Client: The target is a DUF3783 domain-containing protein from Spirochaetaceae.

Target sequence: MLQELCILKGFSKEIADSAMSSLSEISGEETKTSFAPMTDSMQNRKVEDVLEDLFKGIPGEGKALTEGKRVVFMAVHSKERAVAIMRSVKSVSVNPHEIIFAMVTETALKWTVGHYIDHLAEEHEYMKTHNPAQDPDMKKV

Starting minibinder: MLEEFKRELEEVRATNDPTLILEFLYDAGIKFLGVDADDETAKEYLRLGVKVFEEIEEEQGDLVSESDLYDVSATFYSVKFELKRRQ

The predicted pose of the binder on its target:
């Protein structure tokens, strides 16, 4: 049984619970997927350390960040699981294109949570306002 | 890996089905965000994939959903930003 984790910032507990219910309906089976709130104490911690605690069942300390930009960190094992999670969250949320979805990558593990969110937010605003086919910076890869 | 990506892209393009091509580009981008892709292949994905995306948007844009176009566009940027973070 694969264990998966999502860390949610900017979501109320009510919406997070609704998203989990939607995911269960989409998946049709009980995958060990946990939706954990991002807390203020997590921001100065490395992503890898936060994930390690949450996978061990150790909840974040401090106040849940239920307002502001909506971010979903997905620590999952496959593309299909990432798509299912994104669909579940979008189905219960307003303005779903404003939600920042990120799969946790190996490079992200070394960053602090707060630093990574700041970068994701900048990148998200950039991609919302640019077309890759007409973006000279995309061609400089 | 790089030649395999190019071959698969040519195969899906031969279908002339823009929705299938966008699905392939999305799927490929997600795989490059995973643990198994090298930087050279990801860079070629961006170069060739964006070019194919542009062709679809210009010539067959009315045959695909805007949600699919947005999802693929966002995936290109996610791969690009991930490559930048690795530097």
């Amino acid at each position: 049984m694969l264990q998966e984790l999502c860390i949610l910032k900017g979501f109320s507990k009510e919406i997070a619970d609704s998203a989990m219910s939607s995911l269960s309906e989409i998946s049709g089976e009980e995958t060990k997927t946990s939706f954990a709130p991002m807390t203020d104490s997590m921001q100065n911690r490395k992503v890898e350390d936060v994930l390690e605690d949450l996978f061990k069942g150790i909840p974040g300390e401090g106040k849940a960040l239920t307002e502001g930009k909506r971010v979903v960190f997905m620590a999952v094992h496959s593309k299909e699981r990432a798509v299912a999670i994104m669909r579940s969250v979008k189905s219960v949320s307003v303005n779903p294109h404003e939600i920042i979805f990120a799969m946790v990558t190996e490079t992200a593990l070394k960053w602090t949570v707060g630093h990574y969110i700041d970068h994701l937010a900048e990148e998200h605003e950039y991609m919302k306002t640019h077309n890759p086919a007409q973006d000279p910076d995309m061609k400089k890869v | 890996m790089l030649e395999e990506f190019k071959r698969e892209l040519e195969e899906v393009r031969a279908t002339n089905d823009p929705t299938l091509i966008l699905e392939f580009l999305y799927d490929a981008g997600i795989k490059f965000l995973g643990v198994d892709a090298d930087d050279e292949t990801a860079k070629e994905y961006l170069r060739l994939g964006v070019k194919v995306f542009e062709e679809i948007e210009e010539e067959q844009g009315d045959l695909v959903s805007e949600s699919d176009l947005y999802d693929v566009s966002a995936t290109f940027y996610s791969v690009k930003f991930e490559l930048k973070r690795r530097q």

Consultant: Every structure and binding outcome here is predicted from a modelled interface, and none is measured.

Client: What's the binding outcome of E82H?

Consultant: No meaningful shift is predicted, so the starting design remains the incumbent. Glu82, on the binder's fourth helix, hydrogen-bonds to target Thr105 and Thr107. Histidine still rests against Thr105 but makes neither bond, which suggests those bonds add little here.

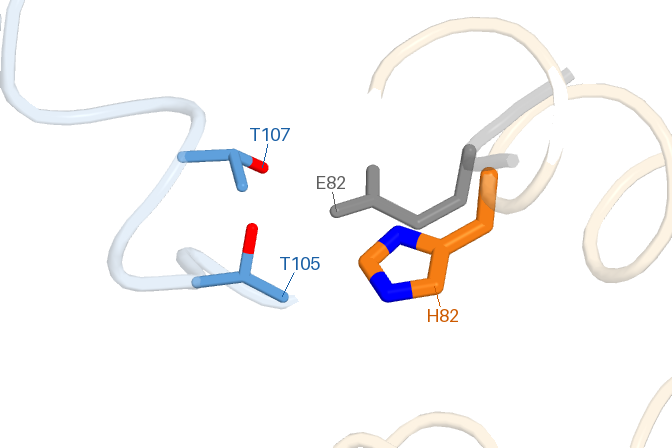
E82H beside target Thr105 and Thr107, with the old side chain gray, the new one orange and target residues blue. In every panel, a dashed line is a polar contact in that particular model; the description keeps to bonds found in a majority of the models.

Client: Can K80L be regarded as beneficial for engaging the target?

Consultant: Yes, it is predicted to be beneficial, and this variant becomes the incumbent. On the fourth helix, binder Lys80 forms a salt bridge with target Asp137 and a hydrogen bond to its backbone. Leucine gives up both but stays against Asp137 and Met138, while binder Lys84 takes over the salt bridge. A nonpolar side chain may suit the methionine better, with a neighbour supplying the charge.

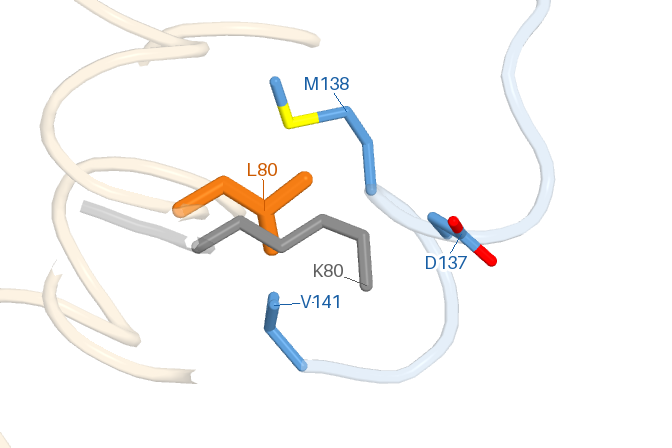
K80L with target Asp137, Met138 and Val141.

Client: Evaluate the effect of F76D on affinity.

Consultant: Predicted affinity decreases sharply. Phe76, on the binder's fourth helix, lies against target Pro132, and with aspartate the binder has no reliable placement. Trading an aromatic ring for a charge beside the nonpolar proline is probably costly.

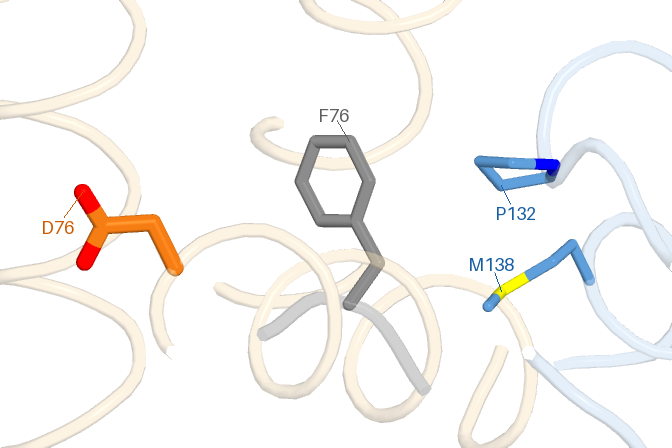
F76D laid onto the incumbent's pose, with target Pro132 and Met138.

Client: Tell me plainly whether K31Q helps or harms binding.

Consultant: It harms predicted binding badly. Lys31, on the binder's second helix, leans on target Lys79, and the glutamine variant cannot be positioned with confidence. That contact doesn't explain so large a loss.

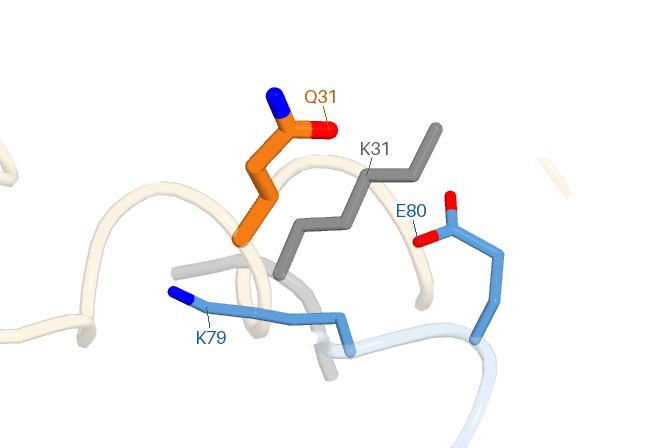
K31Q overlaid on the incumbent's pose, near target Lys79 and Glu80.

Client: Is the Y26F variant a gain or a loss, in your view?

Consultant: Seemingly a large gain in modelled binding, and it is carried forward. Binder Tyr26, on the second helix, only grazes target Val83 and Met86, whereas phenylalanine settles against Met86. Removing the hydroxyl likely lets the ring fit this nonpolar patch. Elsewhere, binder Leu33 now meets target Met103, and binder Asp36 touches target Thr105 and hydrogen-bonds to the backbone of Glu106.

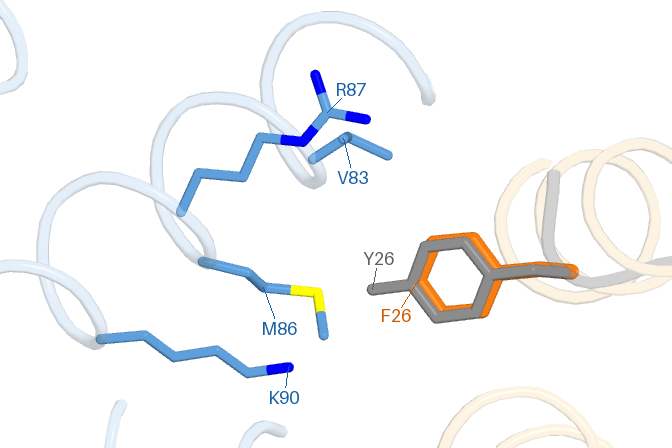
Y26F among target Val83, Met86, Arg87 and Lys90.

Client: S67D: good idea or bad idea for binding?

Consultant: Bad idea; predicted binding drops. Binder Ser67 hardly reaches target His97, and aspartate makes a hydrogen bond to it. However, binder Asp36 loses its hold on target Thr105 and Glu106. The new bond may not repay the cost of bringing a charge into the interface.

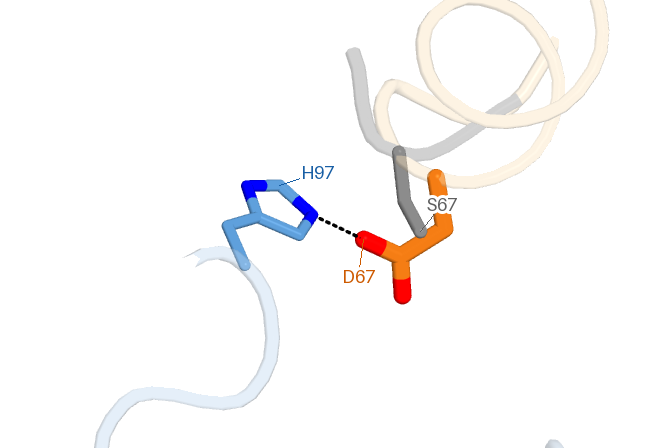
S67D next to target His97.

Client: What does L80Y do to binding?

Consultant: A reduction is predicted. In the incumbent, binder Leu80 touches target Met138, and tyrosine reaches Asp137 and Val141 as well. Yet binder Leu33 and Asp36 lose their target contacts. The larger ring may shift the binder, so a medium-sized nonpolar side chain seems the better fit.

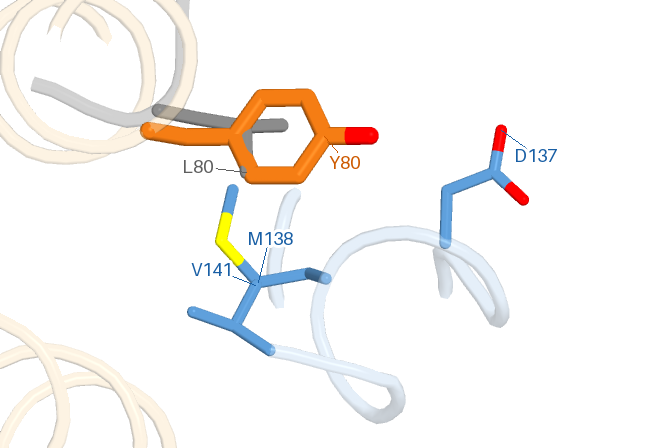
L80Y with target Asp137, Met138 and Val141.

Client: Can L46F be regarded as beneficial?

Consultant: No, it is predicted to be strongly detrimental. Leu46, on the binder's third helix, sits against target Met138 and Val141. Phenylalanine keeps those partners, but the contacts of binder Leu33 and Asp36 disappear. Extra bulk here plausibly disturbs the fit elsewhere, although the contacts alone don't account for the size of the loss.

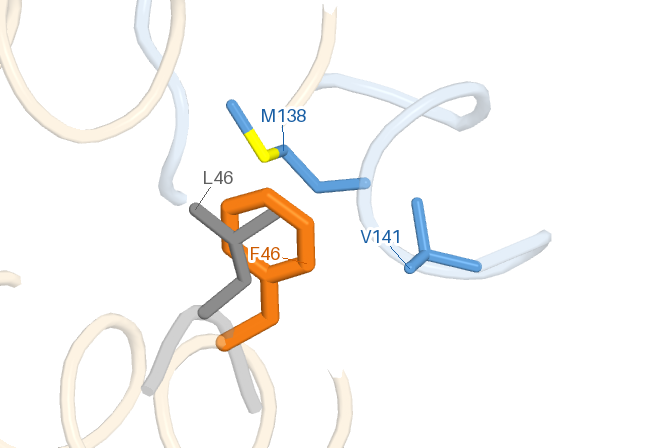
L46F beside target Met138 and Val141.

Client: Evaluate the effect of R85H on affinity for the target.

Consultant: Computed affinity decreases greatly. Binder Arg85, late in the fourth helix, lies along target Trp111 and Tyr116, hydrogen-bonds to Tyr116 and forms a salt bridge with Glu123. Histidine merely brushes target Thr107 and Trp111. It is probably too short and too weakly charged to substitute, and new hydrogen bonds elsewhere don't compensate.

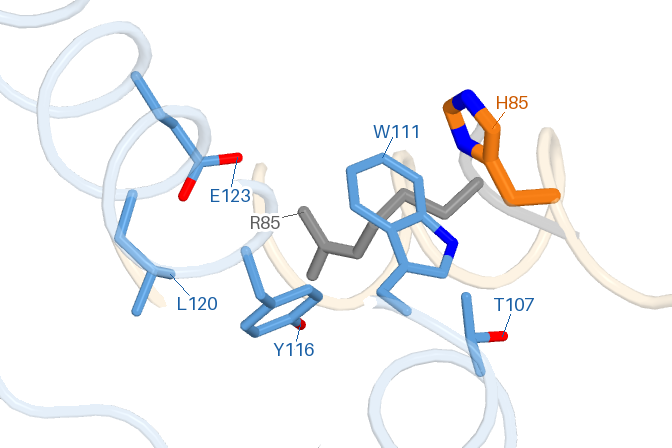
R85H with target Thr107, Trp111, Tyr116, Leu120 and Glu123.

Client: Plainly, does Y77I help or harm?

Consultant: It harms modelled binding severely. Tyr77, on the binder's fourth helix, nestles among target Tyr126, Met127, His130, Pro132, Asp135 and Met138, and hydrogen-bonds to Asp135. With isoleucine, no dependable complex emerges. A shorter, branched side chain presumably cannot fill that pocket, and it has no hydroxyl to offer.

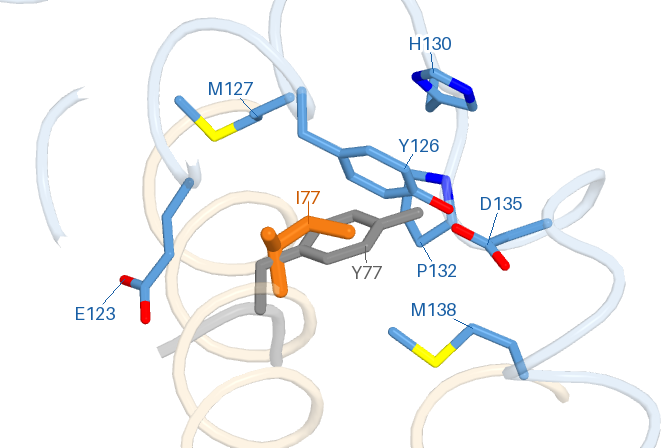
Y77I amid target residues including Tyr126, Met127, His130, Pro132 and Asp135.

Client: Would you call the D36N variant a gain or a loss?

Consultant: Seemingly neither; the prediction is a wash, and the incumbent stays. Asp36, in a binder loop, hydrogen-bonds to the backbone of target Glu106 while sitting near its negative charge. Asparagine keeps the bond and removes the like-charge pairing, but loses contact with target Thr105. These effects may cancel.

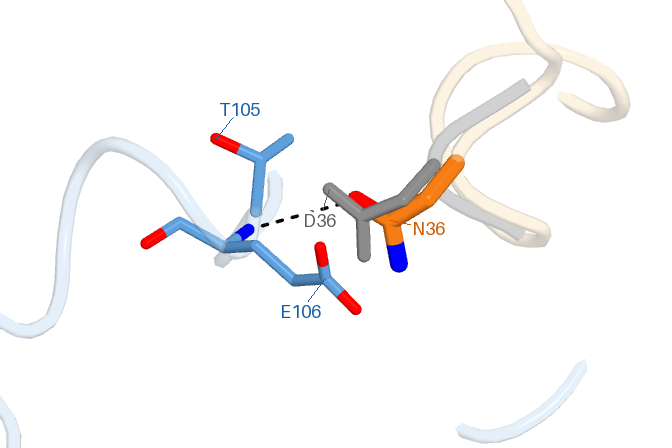
D36N near target Thr105 and Glu106.

Client: And E57V, good idea or bad?

Consultant: Bad idea; binding is expected to drop. Glu57, on the binder's third helix, hydrogen-bonds to target Asn131, while valine makes no lasting contact. Binder Lys31, Leu33 and Val50 also lose contacts. Reaching this target loop appears to take a longer, polar side chain.

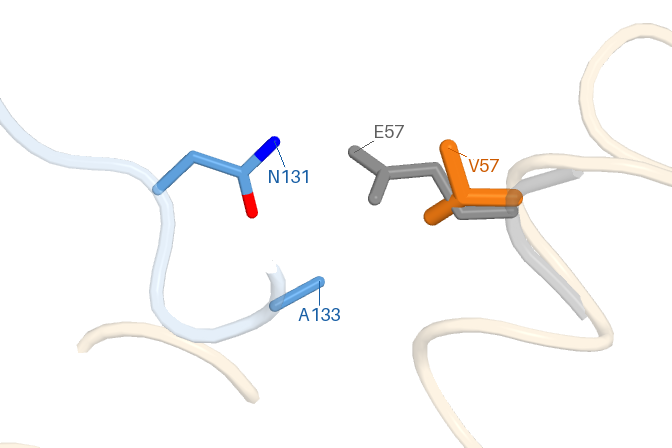
E57V with target Asn131 and Ala133.

Client: What's the binding outcome of Y70D?

Consultant: A predicted reduction. Binder Tyr70, on the fourth helix, rests on target His97 and Met127 and hydrogen-bonds to the His97 backbone. Aspartate finds no steady partner, and binder Ala74 loses touch with target Met127 too. The small carboxylate likely cannot span the gap that the ring covers.

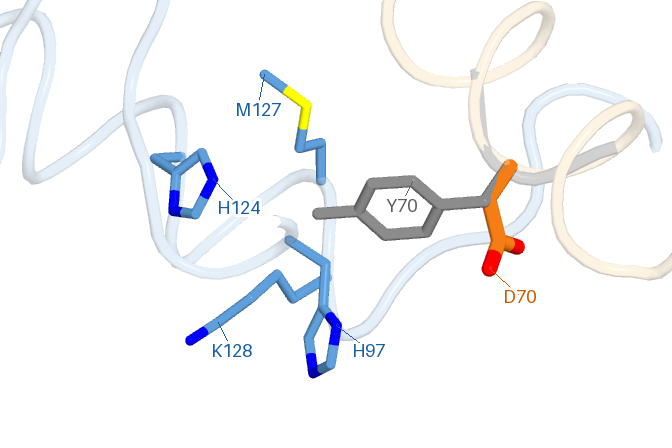
Y70D with target His97, His124, Met127 and Lys128.

Client: Is F81H beneficial for engaging the target?

Consultant: No, the prediction is strongly detrimental. Phe81, on the binder's fourth helix, presses against target Glu123 and Tyr126, and the histidine variant has no trustworthy bound arrangement. Since histidine is also aromatic, the site seems to need phenylalanine's larger, less polar ring.

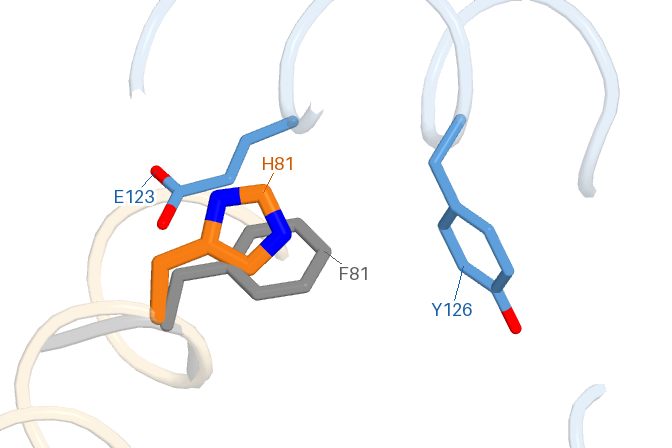
F81H superimposed on the incumbent's pose, with target Glu123 and Tyr126.

Client: Evaluate how Y77K affects affinity.

Consultant: Predicted affinity decreases steeply. Binder Tyr77 fills its pocket and bonds to target Asp135, but lysine leaves the binder's placement uncertain. Lysine could in principle pair with that aspartate, so this result, together with isoleucine's, suggests that neither charge nor hydrophobicity alone replaces tyrosine.

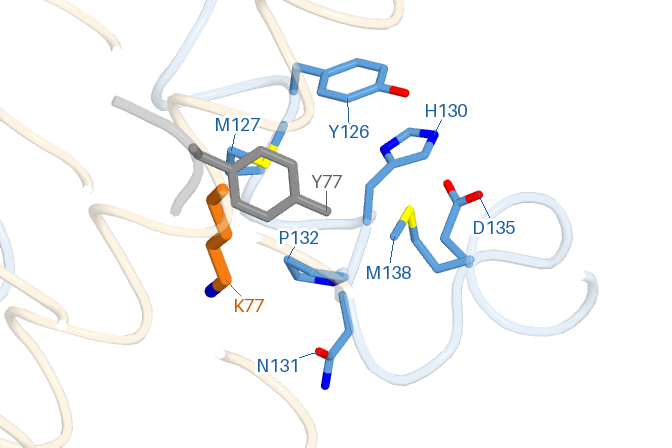
Y77K among target residues including Tyr126, His130, Pro132, Asp135 and Met138.

Client: Tell me whether A74Y helps or harms.

Consultant: It harms computed binding. Ala74, on the binder's fourth helix, touches target Met127. Tyrosine adds contact with target His124 and a hydrogen bond to the backbone of target Phe101, but binder Lys31 and Asp36 lose contacts. Making room for the ring may compromise the wider fit.

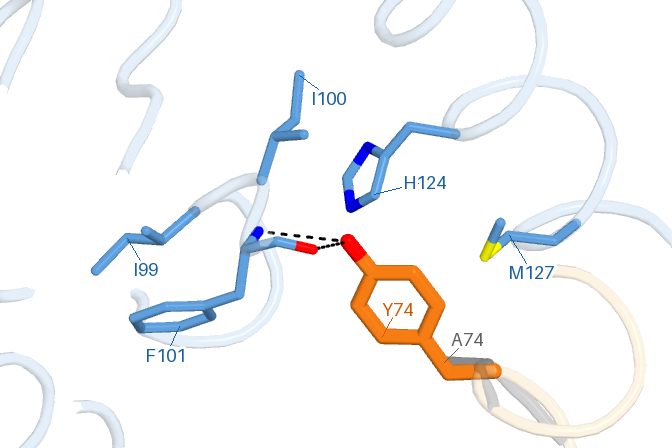
A74Y with target Ile99, Ile100, Phe101, His124 and Met127.

Client: In your view, is G34V a gain or a loss?

Consultant: Seemingly a gain in predicted binding, and this variant becomes the incumbent. Gly34, on the binder's second helix, scarcely meets target Met103. Valine fits against Met103 and also target Val76, His77 and Ser78, while binder Leu80 regains contact with target Asp137. The compact nonpolar side chain probably fills space that glycine leaves empty.

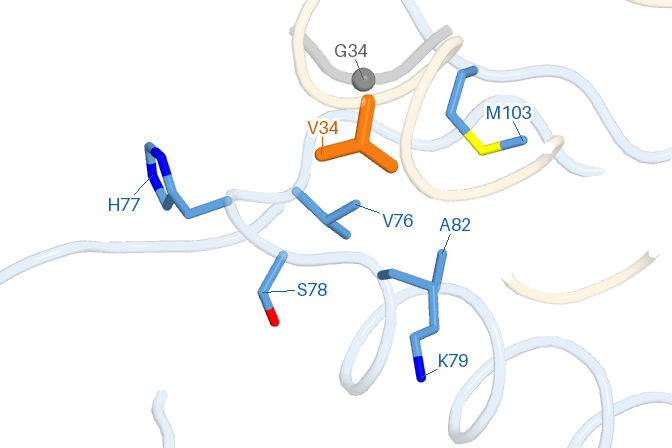
G34V with target Val76, His77, Ser78, Lys79, Ala82 and Met103.

Client: D27F: good idea or bad idea?

Consultant: Bad idea; modelled binding drops a long way. Binder Asp27, on the second helix, lies against target Lys79 and forms a salt bridge with it. Phenylalanine yields no convincing bound structure. The lost charge pairing, the added bulk or both could be responsible.

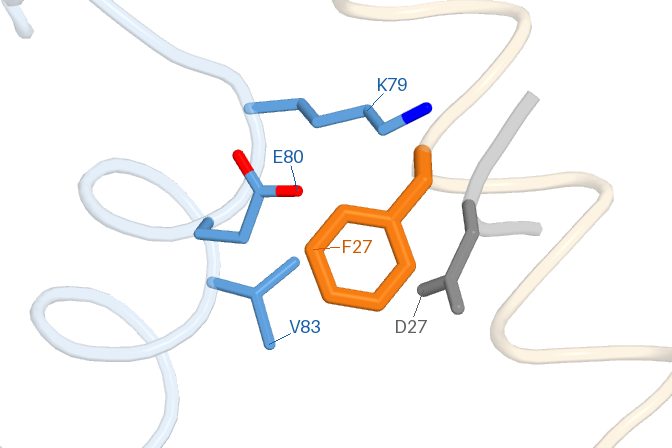
D27F laid onto the incumbent's pose, with target Lys79, Glu80 and Val83.

Client: Which design ranks best overall?

Consultant: The Y26F/G34V/K80L variant, which is predicted to bind far better than the start and has a confidently modelled interface.

Its sequence: MLEEFKRELEEVRATNDPTLILEFLFDAGIKFLVVDADDETAKEYLRLGVKVFEEIEEEQGDLVSESDLYDVSATFYSVLFELKRRQ

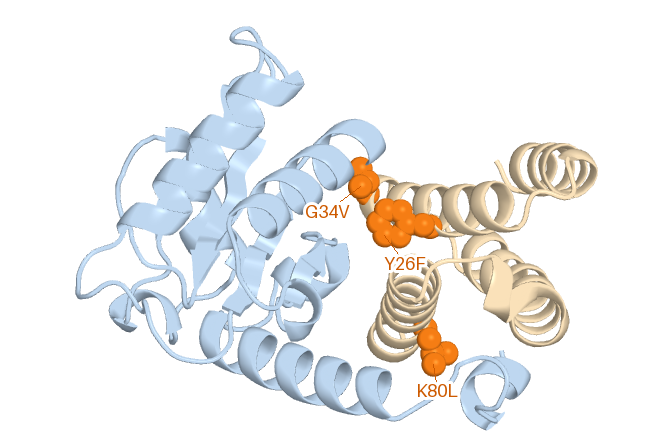
The whole final complex, with the target pale blue, the binder pale orange and the Y26F/G34V/K80L side chains as orange spheres.

Client: What does this target want from a binder?

Consultant: The predictions favor an aromatic face on the binder's fourth helix: Tyr77 in the pocket around target Pro132 and Asp135, Phe76 on target Pro132, Phe81 on target Tyr126, and Tyr70 on target His97. Around it they favor well-fitted nonpolar side chains, with binder Phe26 at target Met86, binder Val34 at target Met103, and binder Leu46 and Leu80 at target Met138.

They also favor particular polar pairs: binder Arg85 with target Glu123, binder Asp27 with target Lys79, and binder Glu57 with target Asn131. Binder Lys31 is worth keeping, though the reason is unclear, while positions 36 and 82 each tolerate the mutation tried.

They disfavor replacing the binder's interface aromatics with smaller or charged residues, placing aspartate at position 67, and putting bulky rings at 27, 46, 74 or 80. A mutation that adds local contacts can still lower predicted binding, so the fit across the whole interface is what to watch.